The surface we are looking at lies near the C-terminal end of a glycosyl transferase from the Terrabacteria group. It is mostly helical, with a stripe of hydrophobic side chains bordered by arginines and lysines, and it runs out into a short tail bearing a tryptophan. Across it lies an 88-residue minibinder with four helices.

Here is the target: MITPMRSSRPTVSVVVPIYNVERYLRICVDSLLRQTLPNMEIILVDDGSPDSSGRIADELAAEHDCVKTIHQQNGGLGPARNTGIEHASGEYVGFVDSDDWVEHSMFKGLYDAAKRSHADIVFGGHKDIVNGKVNNVKPHPLAGMTLTDQSQILDIREKLFGHLPEDAEVEAFPMRVWTGIYRNDFLKEHRLRFKAILSEDTIFNLSAYQQAKVIAFTDGTAYCYRMDNQPSIMRTFSTKKLNQYEGFIDELFHIAEQDPRRERCLLRARRMAIDYCRLYIGLIAGGRLSWRKQLVETRRLTSSAMFHKYCQDYPLNKLPRQQRLFHEALLKNRLNTALLLLHVRQLLKKRIWK

And here is the starting binder: MRRRHRASASDRDQIFRALRKALRYARHRRSSGDGSSSARQARENLLYALLNVLFFDGDDDDDASDIYRVLRSMSFEDLLILAWFLLS

The two are predicted to dock like this:
């Protein structure tokens, strides 16, 4: 066993937040140990895991000099990532979720692009994985570009708030941190940190884009996002989720109110709010609640401060007809109808008509 | 076993055409301010067309059962909304 010597700064510090992932953690870390980029640092942040994840993290740190483990009280994904940033000594910092894995070339591709362009941030794309097989390949929409014009960066940043009514795009602009690396000095100079909220990556990137002078986008899609955790994603409805959605939407509106492009950013944020209402009611409909209980929970949403503050003034006529009719039903307090529309849509998506 | 074949695109088109026809008739009878007998028939025709669209394959899952019960109790206006939703 050779005692490591500190002769040079790590290239990339990869922050891996850990909570309740004993089945996946070794797969994730093994993929990081096999990266073609040399001199990497792996920082495992155990966020108070109730299962064996913390012990497995300690074993990995004992087995590999480039792996560190930090244990903390459960604080959520954002705080765990912040702990990783605080301990990161690499030139760049990356983020990998512990239930995912990455292909051999991921960090070399990102790092090489970062050095070539002198980037503050580099993003790539990803692959969706189901049952160990590639289900979809998702390049970054801006793959191959390098942005050095601050007005261009701010134009792109605006998309993180949500869609404008006239936008043709179906999918949200990528908000994720786990397909990218951030220059460590940049994170520290601007005190960029995650909040303990839902969609912490969106809020983080709104701040990061605002401060960045150079952002590069690679053609790579080497991040493997595990989608076959569907049973855990299909968790039963929880009233806590409404509070989490409210917290995110409140913060998004707070940032939009202060933005020089205030009116456009608020309009985009309103779209995000109504989309989240639809998502939340989808969770109600997908749970095991009786129809009567689903109506009660839907009414709880339509009586909420979030709904009254943010969901009243969107130009619904700009939405696809199905979404428009759904939101019109909500606003008119036709809750039985709104639930039925959503159940019907879910039923038709499950059918073999495809 | 042989009876449980996949619905063809032609079968689906015919079912949706029937729904579109039922919706047009229902909207016409409602806007005309006609008698309750004609409106009741238009509602029943629309409900039948909606049931055919939603349960074409004879689906037995729990969600389908809830949808069926709620659908049969819906107001005429709500059936119109659902039909228009499905035809988008």
């Amino acid at each position: 066993m050779i005692t490591p010597m500190r002769s040079s700064r790590p290239t990339v510090s990869v922050v891996v937040p850990i909570y309740n992932v004993e089945r996946y953690l070794r797969i994730c870390v093994d993929s990081l140990l096999r990266q073609t980029l040399p001199n990497m640092e792996i920082i495992l942040v155990d966020d108070g895991s109730p299962d064996s994840s913390g012990r497995i993290a300690d074993e990995l740190a004992a087995e590999h000099d480039c792996v560190k483990t930090i244990h903390q009280q459960n604080g959520g994904l954002g705080p765990a990532r912040n702990t990783g940033i605080e301990h990161a000594s690499g030139e760049y910092v990356g983020f990998v979720d512990s239930d995912d894995w990455v292909e051999h070339s991921m960090f070399k591709g990102l790092y090489d692009a970062a050095k070539r362009s002198h980037a503050d941030i580099v993003f790539g794309g990803h692959k969706d994985i189901v049952n160990g097989k590639v289900n979809n390949v998702k390049p970054h929409p801006l793959a191959g570009m390098t942005l050095t014009d601050q007005s261009q960066i701010l134009d792109i940043r605006e998309k993180l708030f949500g869609h404008l009514p006239e936008d043709a795009e179906v999918e949200a602009f990528p908000m994720r941190v786990w397909t990218g690396i951030y220059r460590n000095d940049f994170l520290k100079e601007h005190r960029l940190r995650f909040k303990a909220i839902l969609s912490e990556d969106t809020i983080f990137n709104l701040s990061a884009y605002q401060q960045a002078k150079v952002i590069a986008f690679t053609d790579g899609t080497a991040y493997c996002y595990r989608m076959d955790n569907q049973p855990s994603i299909m968790r039963t409805f929880s009233t806590k989720k409404l509070n989490q959605y409210e917290g995110f939407i409140d913060e998004l509106f707070h940032i939009a109110e202060q933005d020089p492009r205030r009116e456009r950013c608020l309009l985009r944020a309103r779209r995000m709010a109504i989309d989240y209402c639809r998502l939340y009611i989808g969770l109600i409909a997908g749970g095991r609640l009786s129809w009567r209980k689903q109506l009660v929970e839907t009414r709880r949403l339509t009586s909420s401060a979030m709904f009254h503050k943010y969901c009243q003034d969107y130009p619904l006529n700009k939405l696809p007809r199905q979404q428009r009719l759904f939101h019109e039903a909500l606003l008119k307090n036709r809750l039985n109808t709104a639930l039925l529309l959503l159940h019907v849509r879910q039923l038709l998506k499950k059918r073999i008509w495809k | 076993m042989r009876r449980r074949h996949r619905a063809s695109a032609s079968d689906r088109d015919q079912i949706f055409r029937a729904l579109r026809k039922a919706l047009r008739y229902a909207r016409h009878r409602r806007s005309s301010g006609d008698g309750s007998s004609s409106a009741r028939q238009a509602r029943e025709n629309l409900l039948y067309a909606l049931l055919n669209v939603l349960f074409f394959d004879g689906d037995d899952d729990d969600d389908a059962s809830d949808i069926y019960r709620v659908l049969r109790s819906m107001s005429f206006e709500d059936l119109l909304i659902l039909a228009w939703f499905l035809l988008s």

All the structures are computed, and each change in binding reflects how a structure predictor rates that variant's interface, with nothing measured. Substitutions are always in the binder, and each trial is built on and compared with the best design so far, which we call the current lead.

## Trial 1: F16W, V70A, F85L

We begin with F16W, V70A and F85L, which together are predicted to destabilize the complex greatly. In the starting binder, F16 has no steady partner on the target, V70 in helix 3 rests against target W291 and L340, and F85 in helix 4 nestles among target Q322, L325, L341 and R345. Shrinking V70 and F85 plausibly weakens the packing, but the variant cannot be placed reliably, and we cannot divide up the blame.

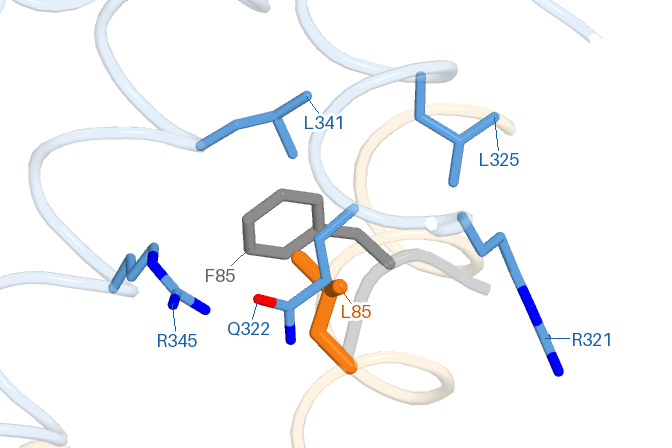
F85L, overlaid on the earlier pose, with the old side chain gray, the new one orange, and target R321, Q322, L325, L341 and R345 blue. Only one of the repeated predictions is pictured each time, with dashes for its possible hydrogen bonds; the text follows the consensus of the predictions, so the two can differ.

## Trial 2: D57E, V70A, I81P

Combining D57E, V70A and I81P brings a large predicted destabilization. Binder D57, in a loop, only grazes target R351 and I352, whereas I81 in helix 4 lies against R334 and T337. Proline lacks the backbone NH that a helix uses for hydrogen bonding, so it may distort this segment. With V70 also trimmed and no dependable pose to inspect, that remains an inference.

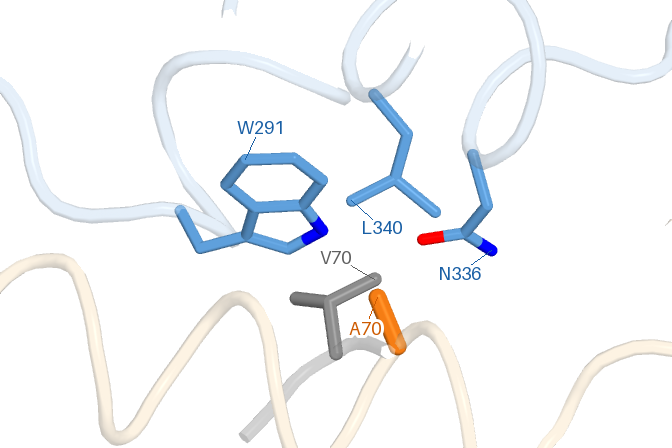
V70A beside target W291, N336 and L340.

## Trial 3: F85T

On its own, F85T is predicted to destabilize the complex severely. Binder F85 makes a backbone hydrogen bond to target Q322, and its broad ring can cover both the target leucines and the hydrocarbon stems of Q322 and R345. Threonine is short, partly polar and less at home in a helix. Its contacts are uncertain, but we now have direct evidence that the prediction is sensitive to this position.

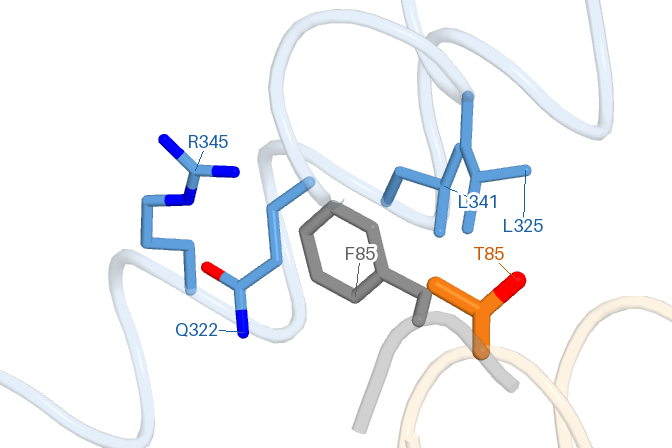
F85T among target Q322, L325, L341 and R345.

## Trial 4: L54I, I67G, I81V

Next come L54I, I67G and I81V, and the modelled complex is strongly destabilized. In the current lead, L54 in helix 2 touches target V344 and makes a backbone hydrogen bond to R351, while I67 in helix 3 lies across L340, H343, V344 and L347. Glycine removes that side chain altogether and loosens helices, making it a natural suspect. However, L54 and I81 change shape too, and no trustworthy arrangement emerges to separate the effects.

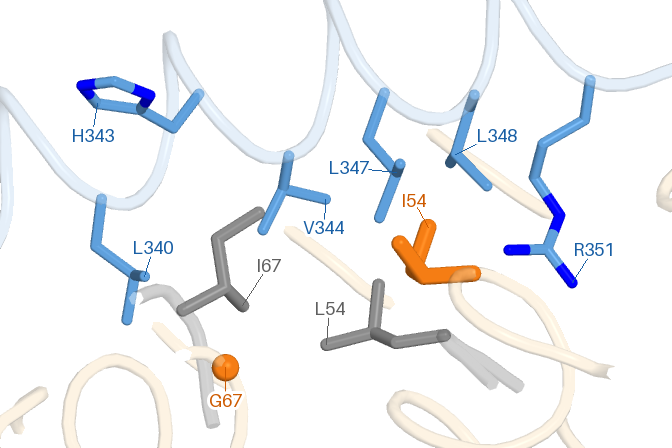
L54I and I67G, overlaid on the earlier pose, with target L340, H343, V344, L347, L348 and R351.

## Trial 5: D57Q

With D57Q, predicted stability is essentially unchanged. The aspartate brushes target R351 and I352, and the glutamine brushes only R351. Elsewhere, binder D61 gains a salt bridge to target K350, while I81 loses its contact with T337. The charge at position 57 appears dispensable, but removing it offers no advantage, so we keep the starting design.

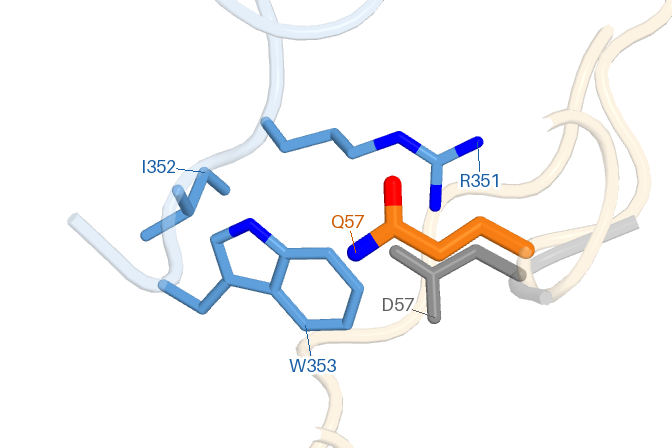
D57Q near target R351, I352 and W353.

## Trial 6: R12M

The substitution R12M is predicted to destabilize the complex. Binder R12, in helix 1, leans on W353 in the target's tail. Arginine's flat, positive end can interact favorably with an aromatic ring, and methionine offers neither that shape nor that charge. This may explain the loss, although the methionine's own position is unresolved.

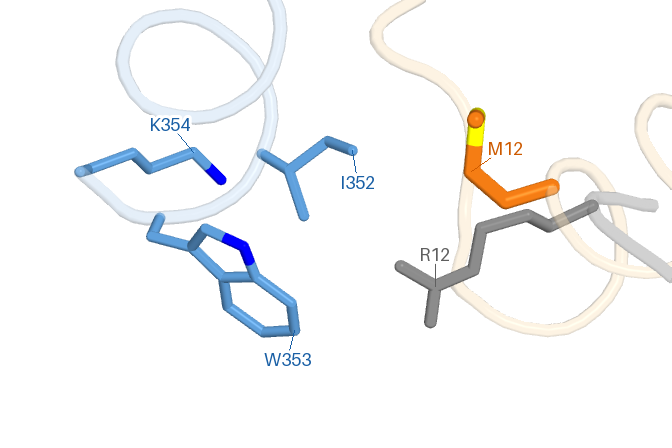
R12M with target I352, W353 and K354.

## Trial 7: D57S, M74Q, W84R

Together, D57S, M74Q and W84R leave the modelled complex about as stable as before. Binder S57 trades its light touch on the tail for packing against target L347. Q74, in a loop, keeps the methionine's contact with L340 and adds a hydrogen bond to T337. In helix 4, R84 retains target L325, gives up R321 and approaches the positive R324. Gains and losses may cancel, or each may be small; this variant is not carried forward.

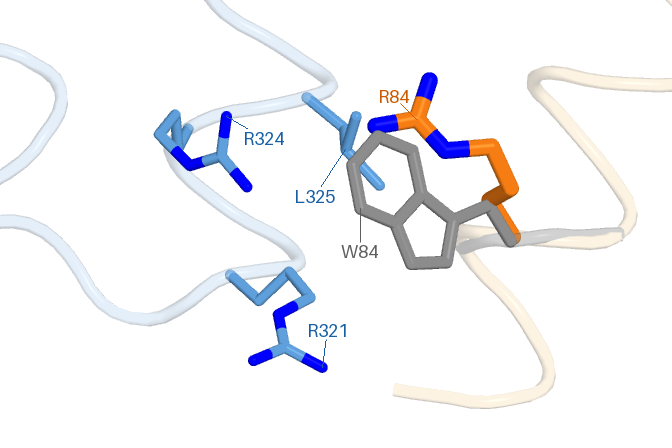
W84R facing target R321, R324 and L325.

## Trial 8: F85N

For F85N, the prediction is a sharp destabilization. Asparagine puts a small polar amide where the binder's ring covered target L325 and L341, and the variant finds no convincing placement. As with threonine, the ability to make side-chain hydrogen bonds seems a poor exchange for a large nonpolar surface.

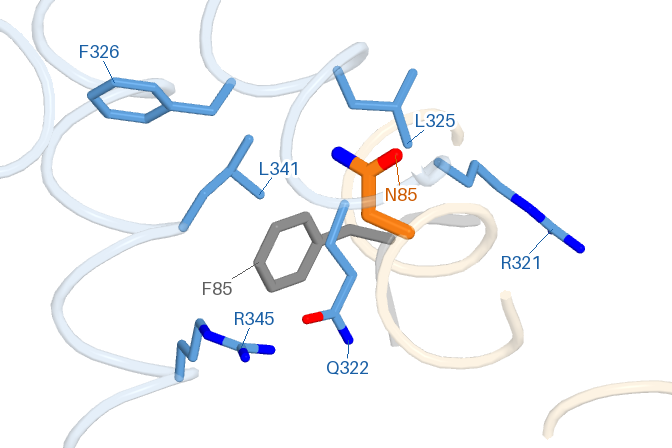
F85N, overlaid on the earlier pose, among target residues including Q322, L325, L341 and R345.

## Trial 9: I81N

I81N alone is predicted to destabilize the complex greatly. The isoleucine's target partners, R334 and T337, sound polar, but an arginine stem and a threonine methyl group both offer nonpolar surface. Asparagine probably covers them poorly, though we have no reliable structure to confirm it. So it pays to ask which part of a neighboring residue is being touched.

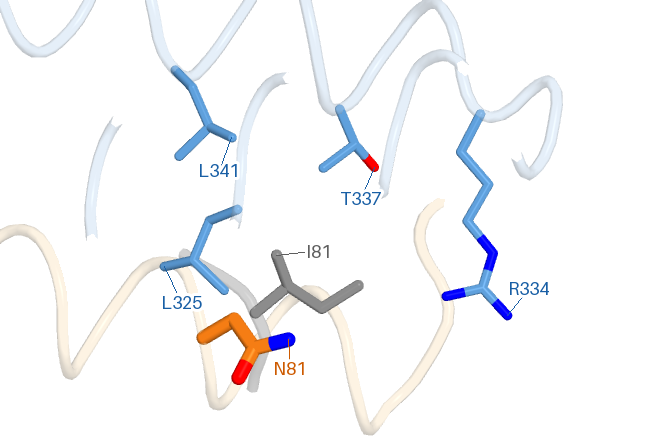
I81N with target L325, R334, T337 and L341.

## Trial 10: L54S, I67T, S88Q

Now we take L54S, I67T and S88Q, and predicted stability falls steeply. The first two put small hydroxyl-bearing side chains where L54 and I67 meet the target's hydrophobic stripe around V344. The third alters the binder's terminal residue, which rests on target R321. Lost hydrophobic packing is a reasonable reading, but the new contacts are unknown and no substitution is isolated.

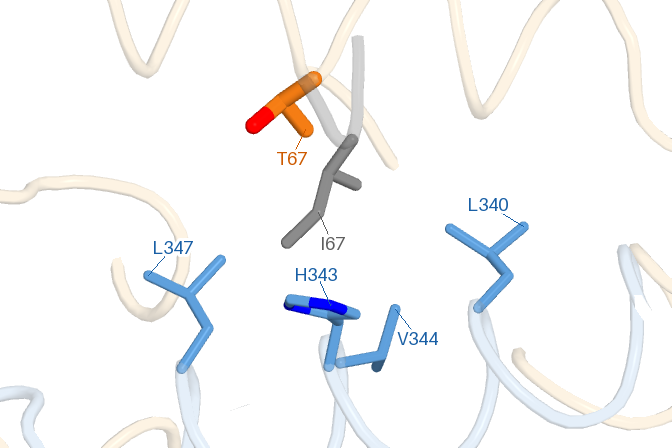
I67T, overlaid on the earlier pose, against target L340, H343, V344 and L347.

## Trial 11: L86V

L86V is predicted to stabilize the complex. Near the end of helix 4, the leucine touches target V344, whereas the valine meets L348. Binder L54 also gains contacts with target L347 and L348. The shorter side chain, still hydrophobic, may let the neighboring surfaces settle together more closely. This variant becomes the current lead.

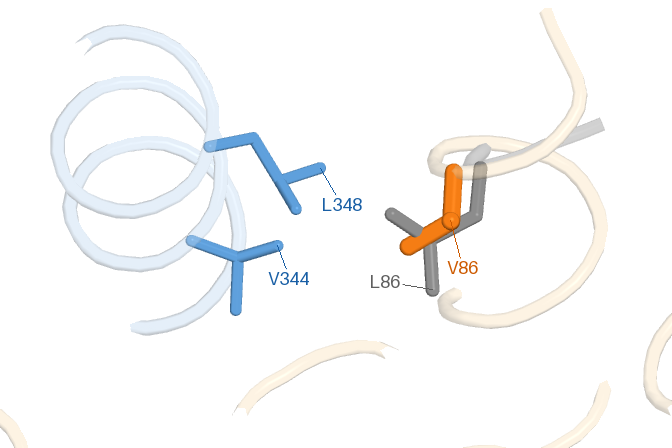
L86V beside target V344 and L348.

## Trial 12: D63Q, M74I, E77Q

Adding D63Q, M74I and E77Q destabilizes the predicted complex. In helix 3, Q63 exchanges a faint contact with target K350 for hydrogen bonds to H343 and the backbone of A285. I74 still touches target L340, but in helix 4, Q77 merely skims R334, where the glutamate made a salt bridge.

Elsewhere, binder F55 gains target L347 and D62 forms a salt bridge with R288, while I67 loses L340 and W84 loses L325. The new contacts apparently fail to repay the lost charge pairing and packing, and we keep the current lead.

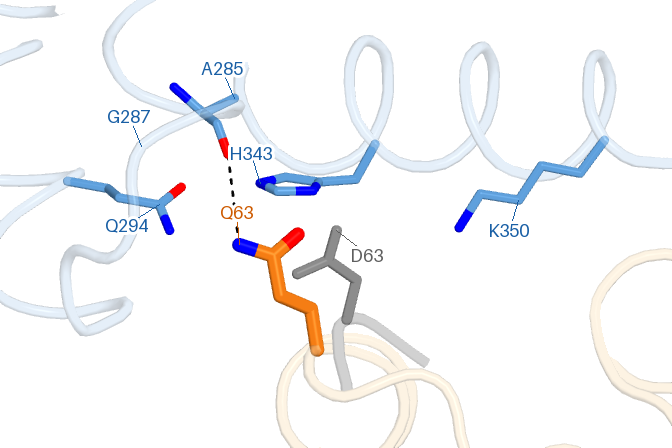
D63Q with target A285, G287, Q294, H343 and K350.

## Trial 13: I67G, V70L, S88K

With I67G, V70L and S88K, the complex is expected to be far less stable. Glycine strips away the side chain covering target L340, H343 and L347. Leucine may crowd the valine's site on W291 and L340, and lysine brings positive charge to a position beside target R321. Any of these could contribute, and the binder's placement is too uncertain to choose among them.

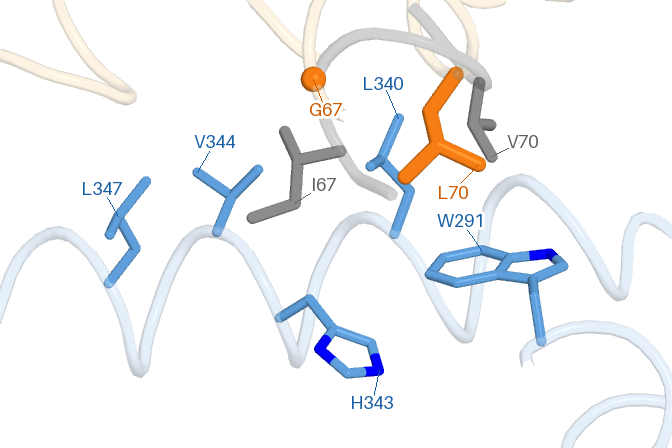
V70L and I67G, overlaid on the earlier pose, with target W291, L340, H343, V344 and L347.

## Trial 14: W84R

Here W84R returns by itself, and it is predicted to stabilize the complex. The tryptophan lies against target R321 and L325; the arginine keeps L325 but sits near the like-charged R324. These contacts do not explain the gain. In trial 7 the same substitution had two companions and lacked L86V, so context may account for the different outcome. W84R joins L86V in the current lead.

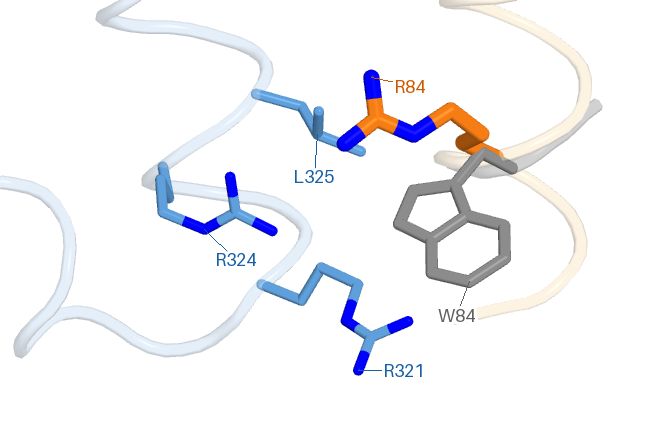
W84R alongside target R321, R324 and L325.

## Trial 15: D66F, V70Y, F85Q

D66F, V70Y and F85Q produce a major predicted destabilization. Binder D66 and V70, both in helix 3, touch target W291, and two aromatic replacements may be too bulky there. Meanwhile, glutamine removes the ring that covers target L325 and L341. No secure pose results, and although the single substitutions at position 85 make F85Q suspect, its share is unknown.

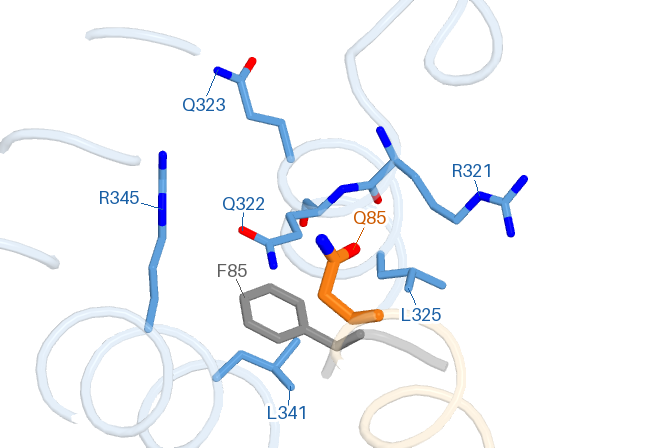
F85Q, overlaid on the earlier pose, among target residues including Q322, L325, L341 and R345.

## Trial 16: A7M, A9R, L82V

The combination of A7M, A9R and L82V stabilizes the modelled complex. Neither alanine has a consistent target contact, but M7, in the binder's opening loop, reaches W353, and R9 in helix 1 just brushes K354. In helix 4, V82 keeps target L341 and releases V344, which binder F85 now picks up. Better coverage of the tail, repacking around the ring, or both could be responsible. All three substitutions are carried forward.

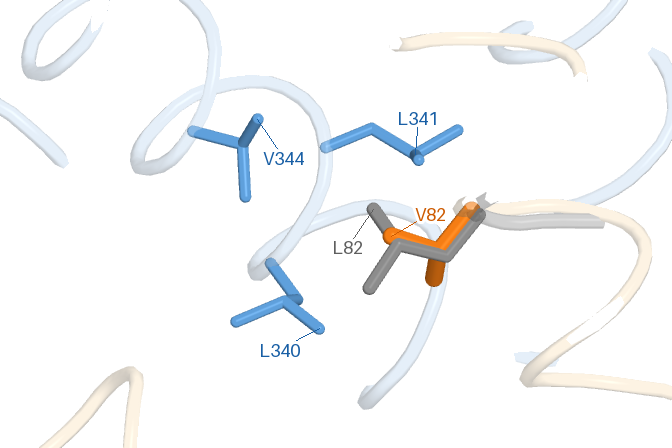
L82V next to target L340, L341 and V344.

## What the predictions favor

The best design overall carries A7M, A9R, L82V, W84R and L86V. Its interface is confidently modelled, and the complex is predicted to be much more stable than the one we started with.

Here is its sequence: MRRRHRMSRSDRDQIFRALRKALRYARHRRSSGDGSSSARQARENLLYALLNVLFFDGDDDDDASDIYRVLRSMSFEDLLIVARFVLS

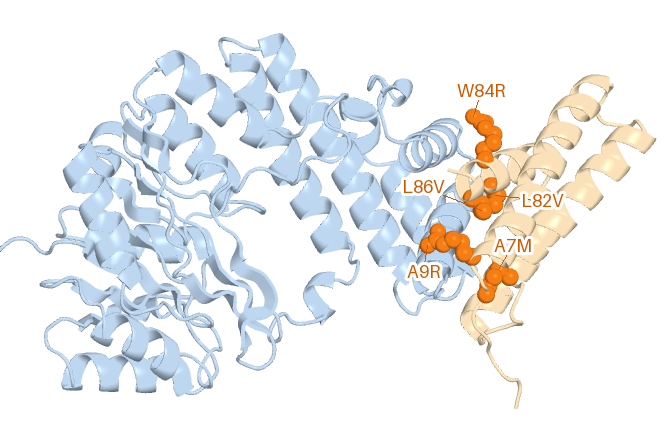
The whole final complex, with the target pale blue, the binder pale orange, and side chains that differ from the start as orange spheres.

So what does this target want? The predictions favor a hydrophobic center, most clearly phenylalanine at binder position 85 and a nonpolar side chain such as isoleucine at 81. Binder L54, I67 and V70 cover the target's stripe and W291, though the case for keeping them rests on combined substitutions. Fit seems to count for more than bulk, since valine is preferred to leucine at 86 and is accommodated at 82.

Around the edge, the favored design pairs acidic E77 and D78 with target R334, and gathers M7, R12 and F16 around target W353. Arginine fares better than methionine at 12 and better than tryptophan at 84. The predictions argue against small polar residues at 81 and 85 and, less directly, against glycine or proline in the contacting helices, crowding target W291, or giving up the salt bridge from binder E77 to target R334.